The target is a DUF3037 domain-containing protein from Clostridioides difficile. Its binding site is a largely helical surface bordered by loops, where a patch of hydrophobic side chains lies among many acidic ones. The binder is a 73-residue minibinder.

Target sequence: MINVQYSIFCYYPSVESKDSIALGILFYDKTNNICEFKTIKKLQKLKSFNDELDIDIVKLQLEAIKEEIQESVLRGNFDIKDYTKFYINELKFTEVVCMEINEEFQDFIDSCTKQYMPVIFD

Starting binder sequence: MAKEYIFPRRNAEAAERIIRRSGKPLTDPEAVPNSEGDSYYRDGNVIVLYLDGKAFVFRPKDEETFLVRRAEQ

Backbone model:
């Protein structure tokens, strides 16, 4: 049994619609203090769905998140709820899901990534 | 005019750390197009990051956030 938390980093193209595009998923194994941030692989494909989004800004933000996760976990002070709450507007994290799992952390990550990440961006 | 995005301050700081690890600091923003690799320029609280031939301008919005846009070169 391990305690895991996750949150999905999403782009929201419209204030009037709750539609979103998952850009990455932040996973935290609270039991073993292991954090992973899985991102879509083909950012360039976002242009075919939304010309208004600057792909280079998204890429920069995703790399910045990866850097921050590495630094925070090394310091032993990572708090996923505190981390994700500062993202606002059209590029933000979903509410953190907390649960216990009986499988290996990487197997959980793989299944969640398949579930939430659009196949067309792989 | 390029659209501005809101980044948490931590994102702006992390982006700068990434560039500083292997990029070179510039004191003249006009030198950037001729610089090899990644680079950065800082003037007070305004940060310009150059990554993959693209420029990103960060300027403070409030204590916890920065406005970020592309600078077309």
């Amino acid at each position: 049994m391990i305690n895991v938390q996750y949150s999905i980093f999403c782009y929201y193209p419209s204030v009037e619609s709750k539609d979103s595009i998952a850009l990455g998923i932040l996973f935290y194994d609270k039991t073993n203090n292991i954090c992973e941030f899985k991102t879509i692989k083909k950012l360039q494909k976002l242009k075919s769905f939304n010309d208004e989004l600057d792909i280079d800004i998204v890429k920069l933000q995703l790399e910045a998140i990866k850097e921050e996760i590495q630094e925070s976990v090394l310091r032993g002070n990572f708090d996923i709820k505190d981390y994700t709450k500062f993202y606002i507007n059209e590029l933000k994290f979903t509410e953190v899901v907390c649960m216990e799992i009986n499988e290996e952390f990487q197997d959980f990550i793989d299944s969640c990534t398949k579930q939430y990440m659009p196949v067309i961006f792989d | 005019m390029a659209k501005e995005y809101i980044f948490p301050r931590r994102n702006a700081e992390a982006a700068e750390r990434i560039i500083r690890r292997s990029g070179k600091p510039l004191t003249d923003p006009e030198a950037v197009p001729n610089s090899e690799g990644d680079s950065y320029y800082r003037d007070g609280n305004v940060i310009v990051l150059y990554l993959d031939g693209k420029a990103f301008v960060f300027r403070p919005k409030d204590e916890e956030t920065f406005l970020v846009r592309r600078a077309e070169q």

Nothing here was measured: every structure and every effect on binding comes from a computational prediction.

In the starting design, binder strand residues Y5, F7, F56 and F58 cover the target patch formed by L53, I57, L60 and L91. The binder's first helix runs alongside target A64, E67 and E68, while binder K3, K54 and R70 pair with acidic residues elsewhere in the site. Each variant carries a binder mutation made on the running best and is compared with that design, beginning with the starting sequence.

R21N, in the first helix, leaves the modelled interaction about as strong as before. The arginine forms a salt bridge with target E67, which the shorter, neutral asparagine only grazes. That bridge appears dispensable, perhaps because binder R17 also pairs with E67. The starting design remains the running best.

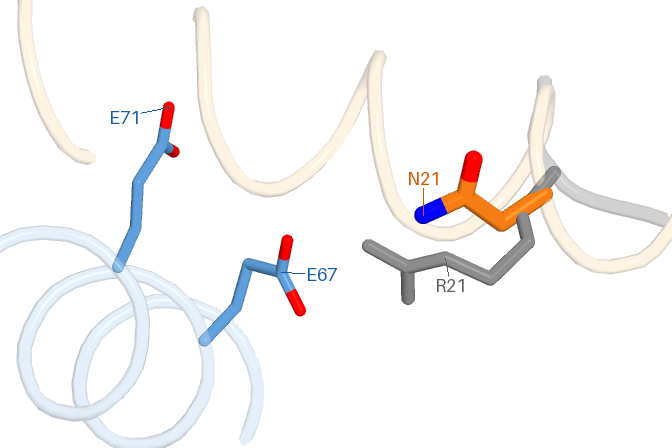
R21N beside target E67 and E71, with the old side chain in gray, the new one in orange and target residues in blue. Throughout, dashed lines are the polar contacts of just the one model drawn; the text follows the consensus of the predictions, so the two can differ.

R17Y, one helical turn earlier, makes no appreciable difference to predicted binding. Tyrosine gives up the salt bridge to target E67 and rests against that glutamate instead, so packing may substitute for the charge pair. The mutation is not carried forward.

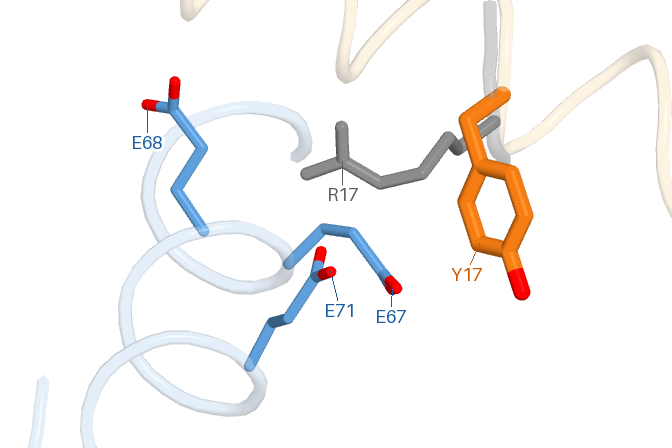
R17Y with target E67, E68 and E71.

With R69V, in the fifth strand, the modelled interaction holds steady. Both side chains make only glancing contact with target I57. Elsewhere, binder Y5 loses its hydrogen bond to the backbone of target E52 and binder I6 comes away from target I88, without evident cost. R69 is retained.

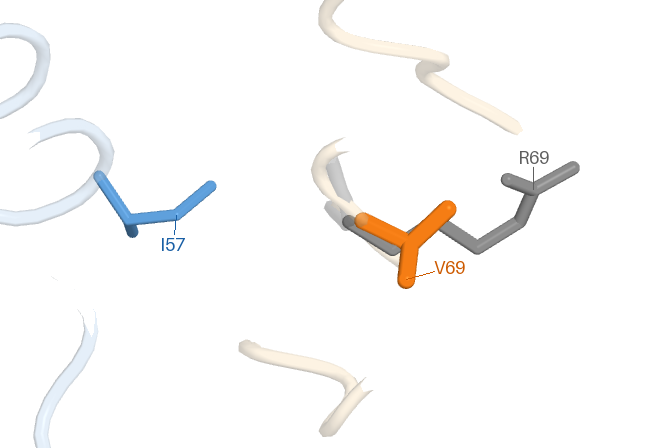
R69V near target I57.

R10Q, early in the first helix, has little effect on computed strength. Arginine lies against target E68 and Y83 and forms a salt bridge with the former, whereas glutamine keeps only the packing against E68. A positive charge seems unnecessary here, and the running best stays as it is.

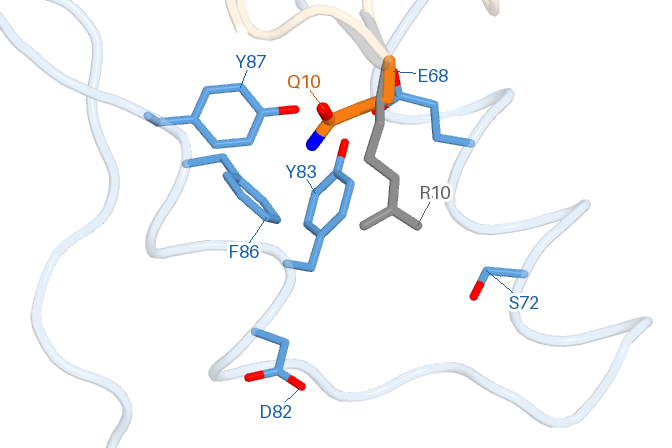
R10Q among target residues including E68, S72 and Y83.

S39A, in the second strand, makes the modelled interaction stronger. Neither serine nor alanine has a lasting contact with the target, although binder R10 gains a hydrogen bond to target S72. Removing the hydroxyl may improve the binder's own packing, but the contacts do not establish a cause. This variant becomes the running best.

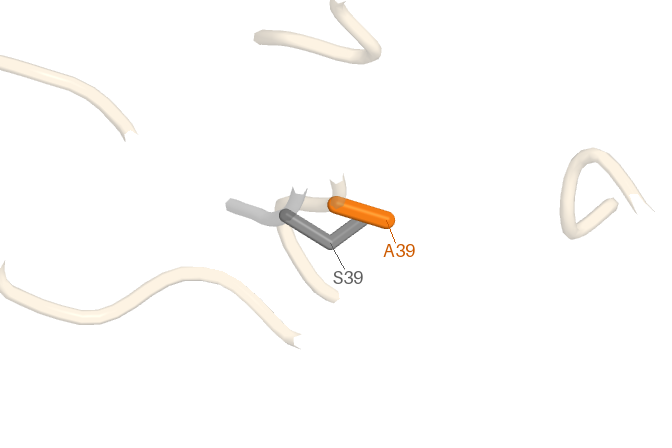
S39A, with no target residue close enough to be drawn.

F7L, in the first strand, weakens the modelled interaction. The phenylalanine ring spans target I57, L60 and Q61, while leucine reaches only Q61. Binder N11 also loses its hydrogen bond to Q61 and its contact with target A64. Leucine is still hydrophobic, so its smaller, branched shape probably fits this surface less well. F7 is kept.

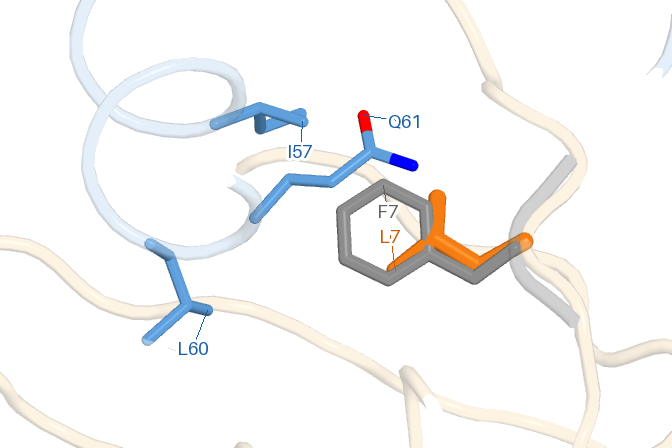
F7L against target I57, L60 and Q61.

After F56R, in the fourth strand, the modelled interaction is much weaker. Phenylalanine sits against target D56, I57 and L60, but arginine finds no stable partner and the binder shifts on the target. Binder I18 and I19 now meet target L60, while contacts from binder Y5, I6 and R10 to target E90, I88 and E68, respectively, are lost. A charged group is likely a poor cover for this hydrophobic patch, even with D56 nearby. The mutation is discarded.

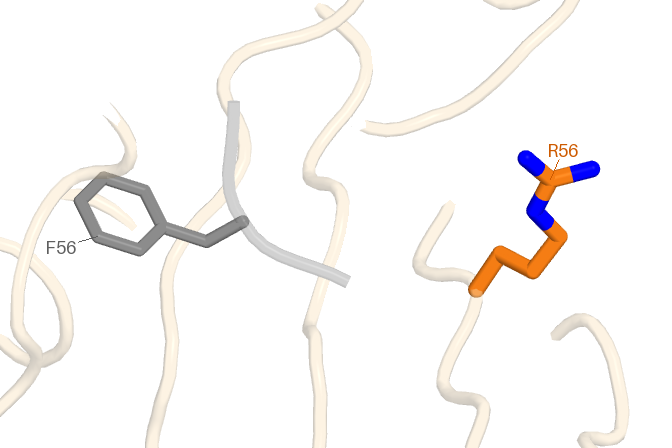
F56R, with the old binder laid onto the new pose and no target residue near enough to be drawn.

N11D, in the first helix, is about neutral for predicted binding. Aspartate preserves the hydrogen bonds to target Q61 and Y87 and the packing against A64 and Y87. The hydrogen bond to target E68 disappears, as expected between carboxylates, and E68 trades its salt bridge with binder R10 for one with binder R17. This rearrangement may absorb the added charge. The running best keeps N11.

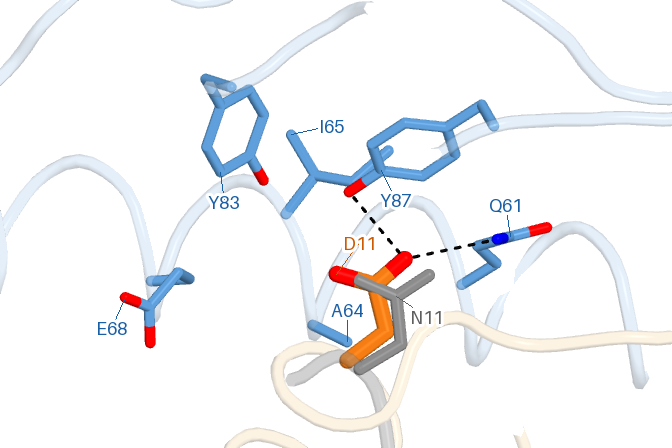
N11D surrounded by target residues including Q61, A64, E68 and Y87.

F7N greatly weakens the modelled interaction. The ring that covers target I57, L60 and Q61 gives way to a small polar amide, and the binder can no longer be placed reliably on the target. Loss of hydrophobic cover is a plausible cause, though there are no dependable new contacts to examine. The variant is dropped.

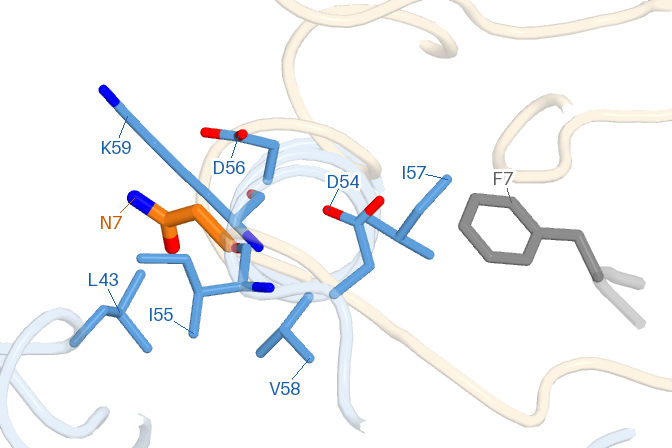
F7N laid onto the earlier design's pose, with target residues including D54, D56 and I57.

Y5K, also in the first strand, leaves the modelled interaction far weaker. Tyrosine nestles among target L53, D54, I57, E90 and L91 and hydrogen-bonds to the backbone of E52 and D54. With lysine, the prediction settles on no trustworthy arrangement. Its charge might seem to suit these acidic surroundings, but it apparently cannot replace a ring that combines packing with backbone hydrogen bonding. Y5 stays.

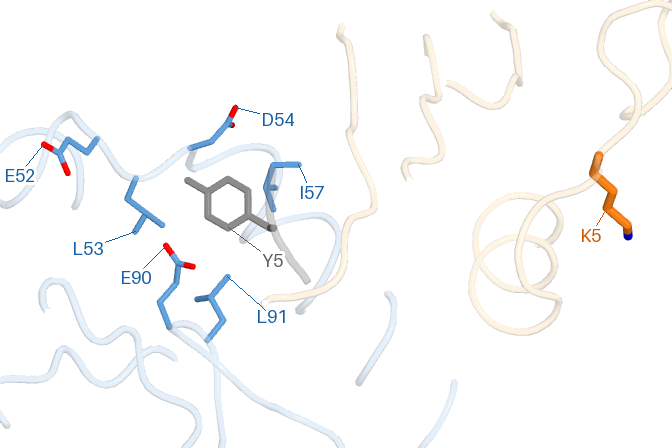
Y5K laid onto the earlier design's pose, with target E52, L53, D54, I57, E90 and L91.

With I18K, in the first helix, predicted strength is essentially unchanged. Isoleucine rests against target E63 and E67, while lysine forms a salt bridge with E63. Binder R10 loses its polar links to target E68 and S72, and binder A15 parts from target L60. The gains and losses may offset one another, and I18 is retained.

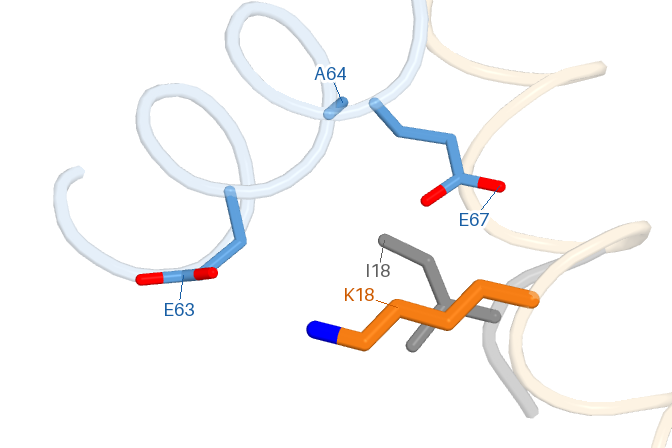
I18K beside target E63, A64 and E67.

V68Y, in the fifth strand, sharply weakens the modelled interaction. Like valine, tyrosine touches target I57, and it adds a hydrogen bond to target D54. However, binder R70 loses its packing against both residues, and the hydrogen bond from binder R10 to target S72 is gone. The larger ring may crowd its neighbour, although the contacts only partly explain so large an effect. The running best keeps valine.

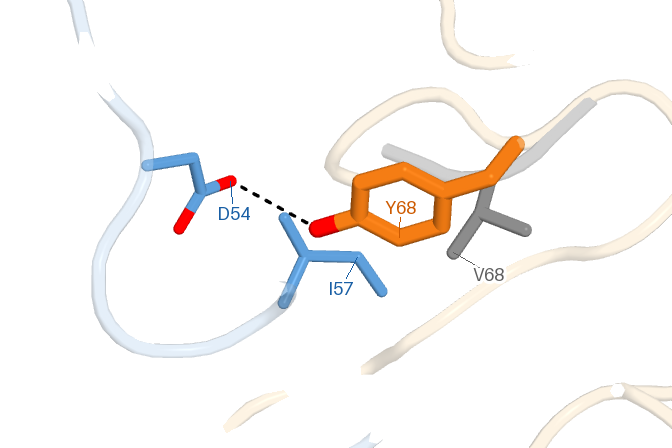
V68Y next to target D54 and I57.

K54N, in the fourth strand, neither strengthens nor weakens the modelled interaction noticeably. Asparagine stays in contact with target D56 but cannot form the lysine's salt bridge, and binder R70 loses touch with target I57. R70 also pairs with D56, which may make the lysine's charge redundant. The mutation is not adopted.

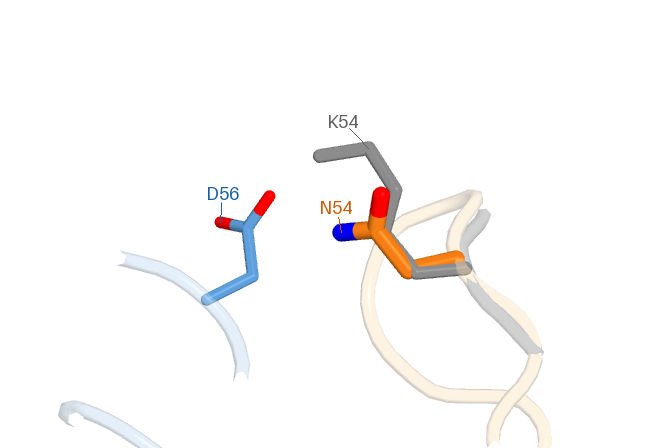
K54N facing target D56.

I6A, in the first strand, gives much the same predicted binding as the running best. Isoleucine leans on target I88, whereas alanine only brushes target Q61 and N89. Along with small contact changes elsewhere, this loss is tolerated, suggesting that I6 contributes much less than the aromatic residues flanking it. The running best is unchanged.

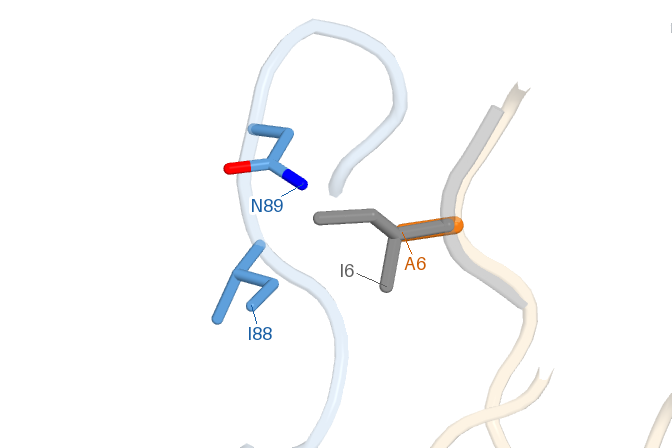
I6A near target I88 and N89.

With Y50R, in the third strand, the modelled interaction gets stronger. Neither residue engages the target consistently. Elsewhere, binder R10 gains packing against target E68, while binder A15 and R70 lose contact with target L60 and I57, respectively. These shifts offer no clear explanation, though extra positive charge could favor an acidic target from a distance. Y50R joins S39A in the running best.

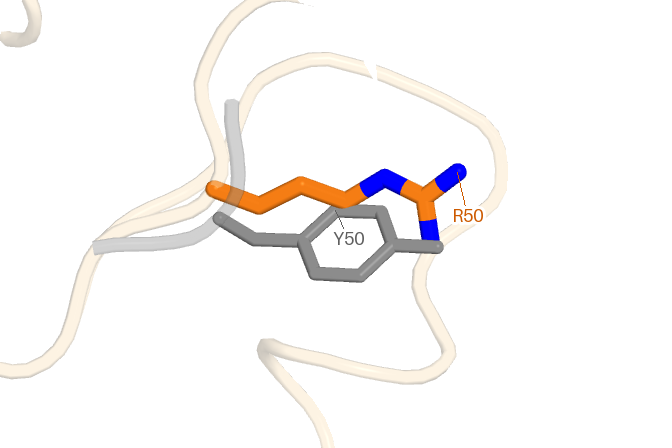
Y50R, with no target residue lying close enough to appear.

F7M leaves the modelled interaction roughly level with the new running best. Methionine keeps the contact with target Q61 and loses those with I57 and L60, just as leucine does, so that loss alone cannot explain the leucine result. Here binder N11 keeps its contacts and binder E64 gains one with target F86. The flexible, unbranched chain may be easier to accommodate, but the comparison is imperfect because only this variant carries Y50R. F7 is retained.

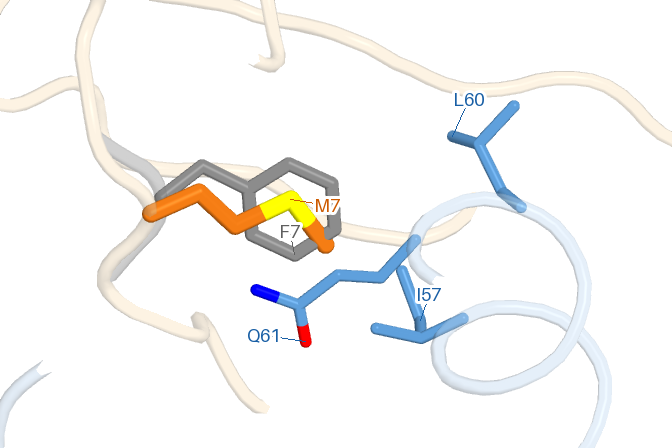
F7M against target I57, L60 and Q61.

F7N, now on the S39A/Y50R background, again makes the modelled interaction much weaker. Without the ring over target I57, L60 and Q61, the binder's position is uncertain. Y50R evidently does not compensate for a small polar residue here, and the variant is set aside.

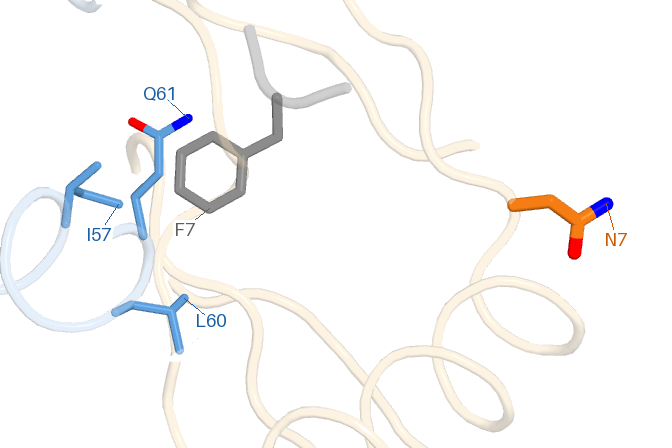
F7N laid onto the earlier design's pose, with target I57, L60 and Q61.

K3R, in the loop near the binder's N-terminus, scarcely alters computed strength. Lysine and arginine each form a salt bridge with target E90, consistent with either long, positive side chain serving equally well. K3 remains in place.

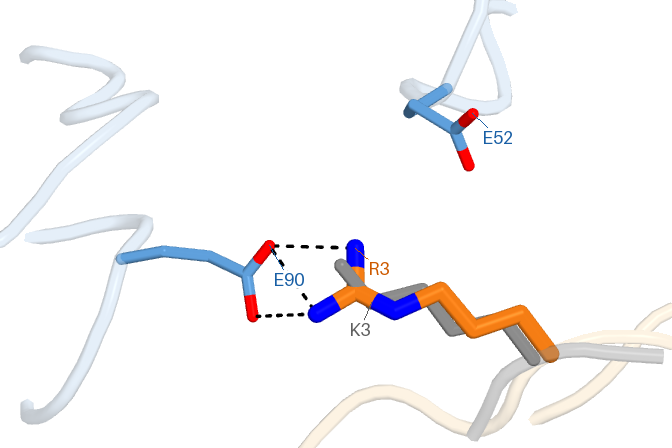
K3R with target E52 and E90.

K54Q produces no clear change in the modelled interaction. Glutamine, like asparagine at this position, lies against target D56 without forming a salt bridge. The agreement between these amides supports the inference that the charge at position 54 is optional. The mutation is not carried forward.

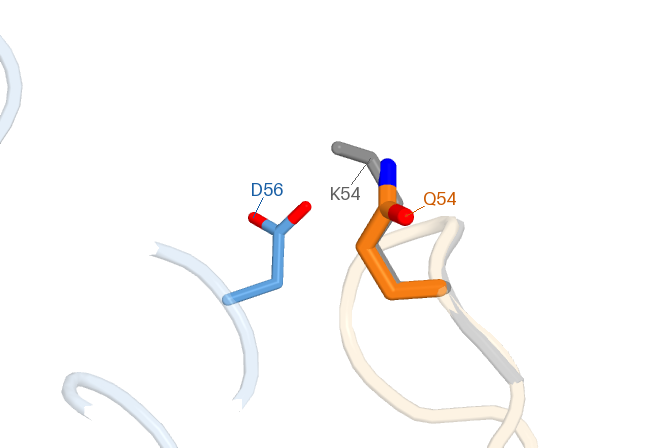
K54Q beside target D56.

The best design overall is S39A/Y50R. Its modelled interaction is much stronger than that of the starting design, and its interface is predicted with confidence.

Final binder sequence: MAKEYIFPRRNAEAAERIIRRSGKPLTDPEAVPNSEGDAYYRDGNVIVLRLDGKAFVFRPKDEETFLVRRAEQ

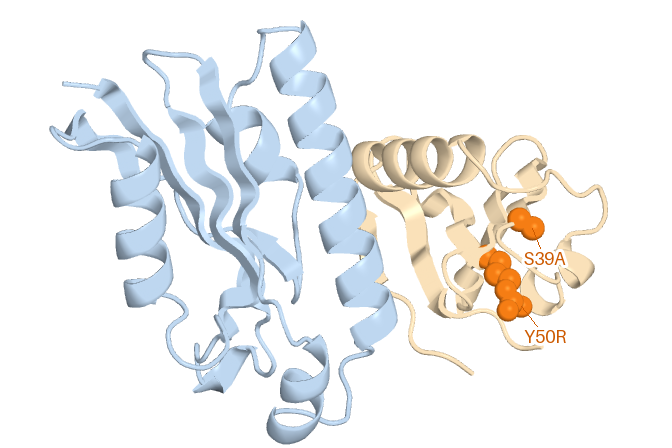
The final complex, with the target in pale blue, the binder in pale orange and the side chains changed by S39A/Y50R as orange spheres.

The predictions favor a binder that covers the target's hydrophobic patch around I57 and L60 with large, mostly nonpolar side chains. Binder positions 5, 7 and 56 appear to carry the interface. Tyrosine suits position 5, where it both packs and hydrogen-bonds to the target backbone. Phenylalanine suits positions 7 and 56, with methionine tolerated at 7 and leucine less favorable there. Position 68, also against target I57, favors compact valine over tyrosine despite the hydrogen bond the larger residue adds.

Around this core, the acidic target surface accepts more variety. The salt bridges from binder positions 10, 17, 21 and 54 can each be given up singly at little predicted cost, and positions 3, 6, 11 and 18 tolerate the replacements tried. Away from direct contact, alanine at 39 and arginine at 50 improve predicted binding for reasons that remain uncertain. The changes to avoid, according to the predictions, are those that put a charged or small polar side chain in place of a core aromatic ring, or a bulky ring at position 68.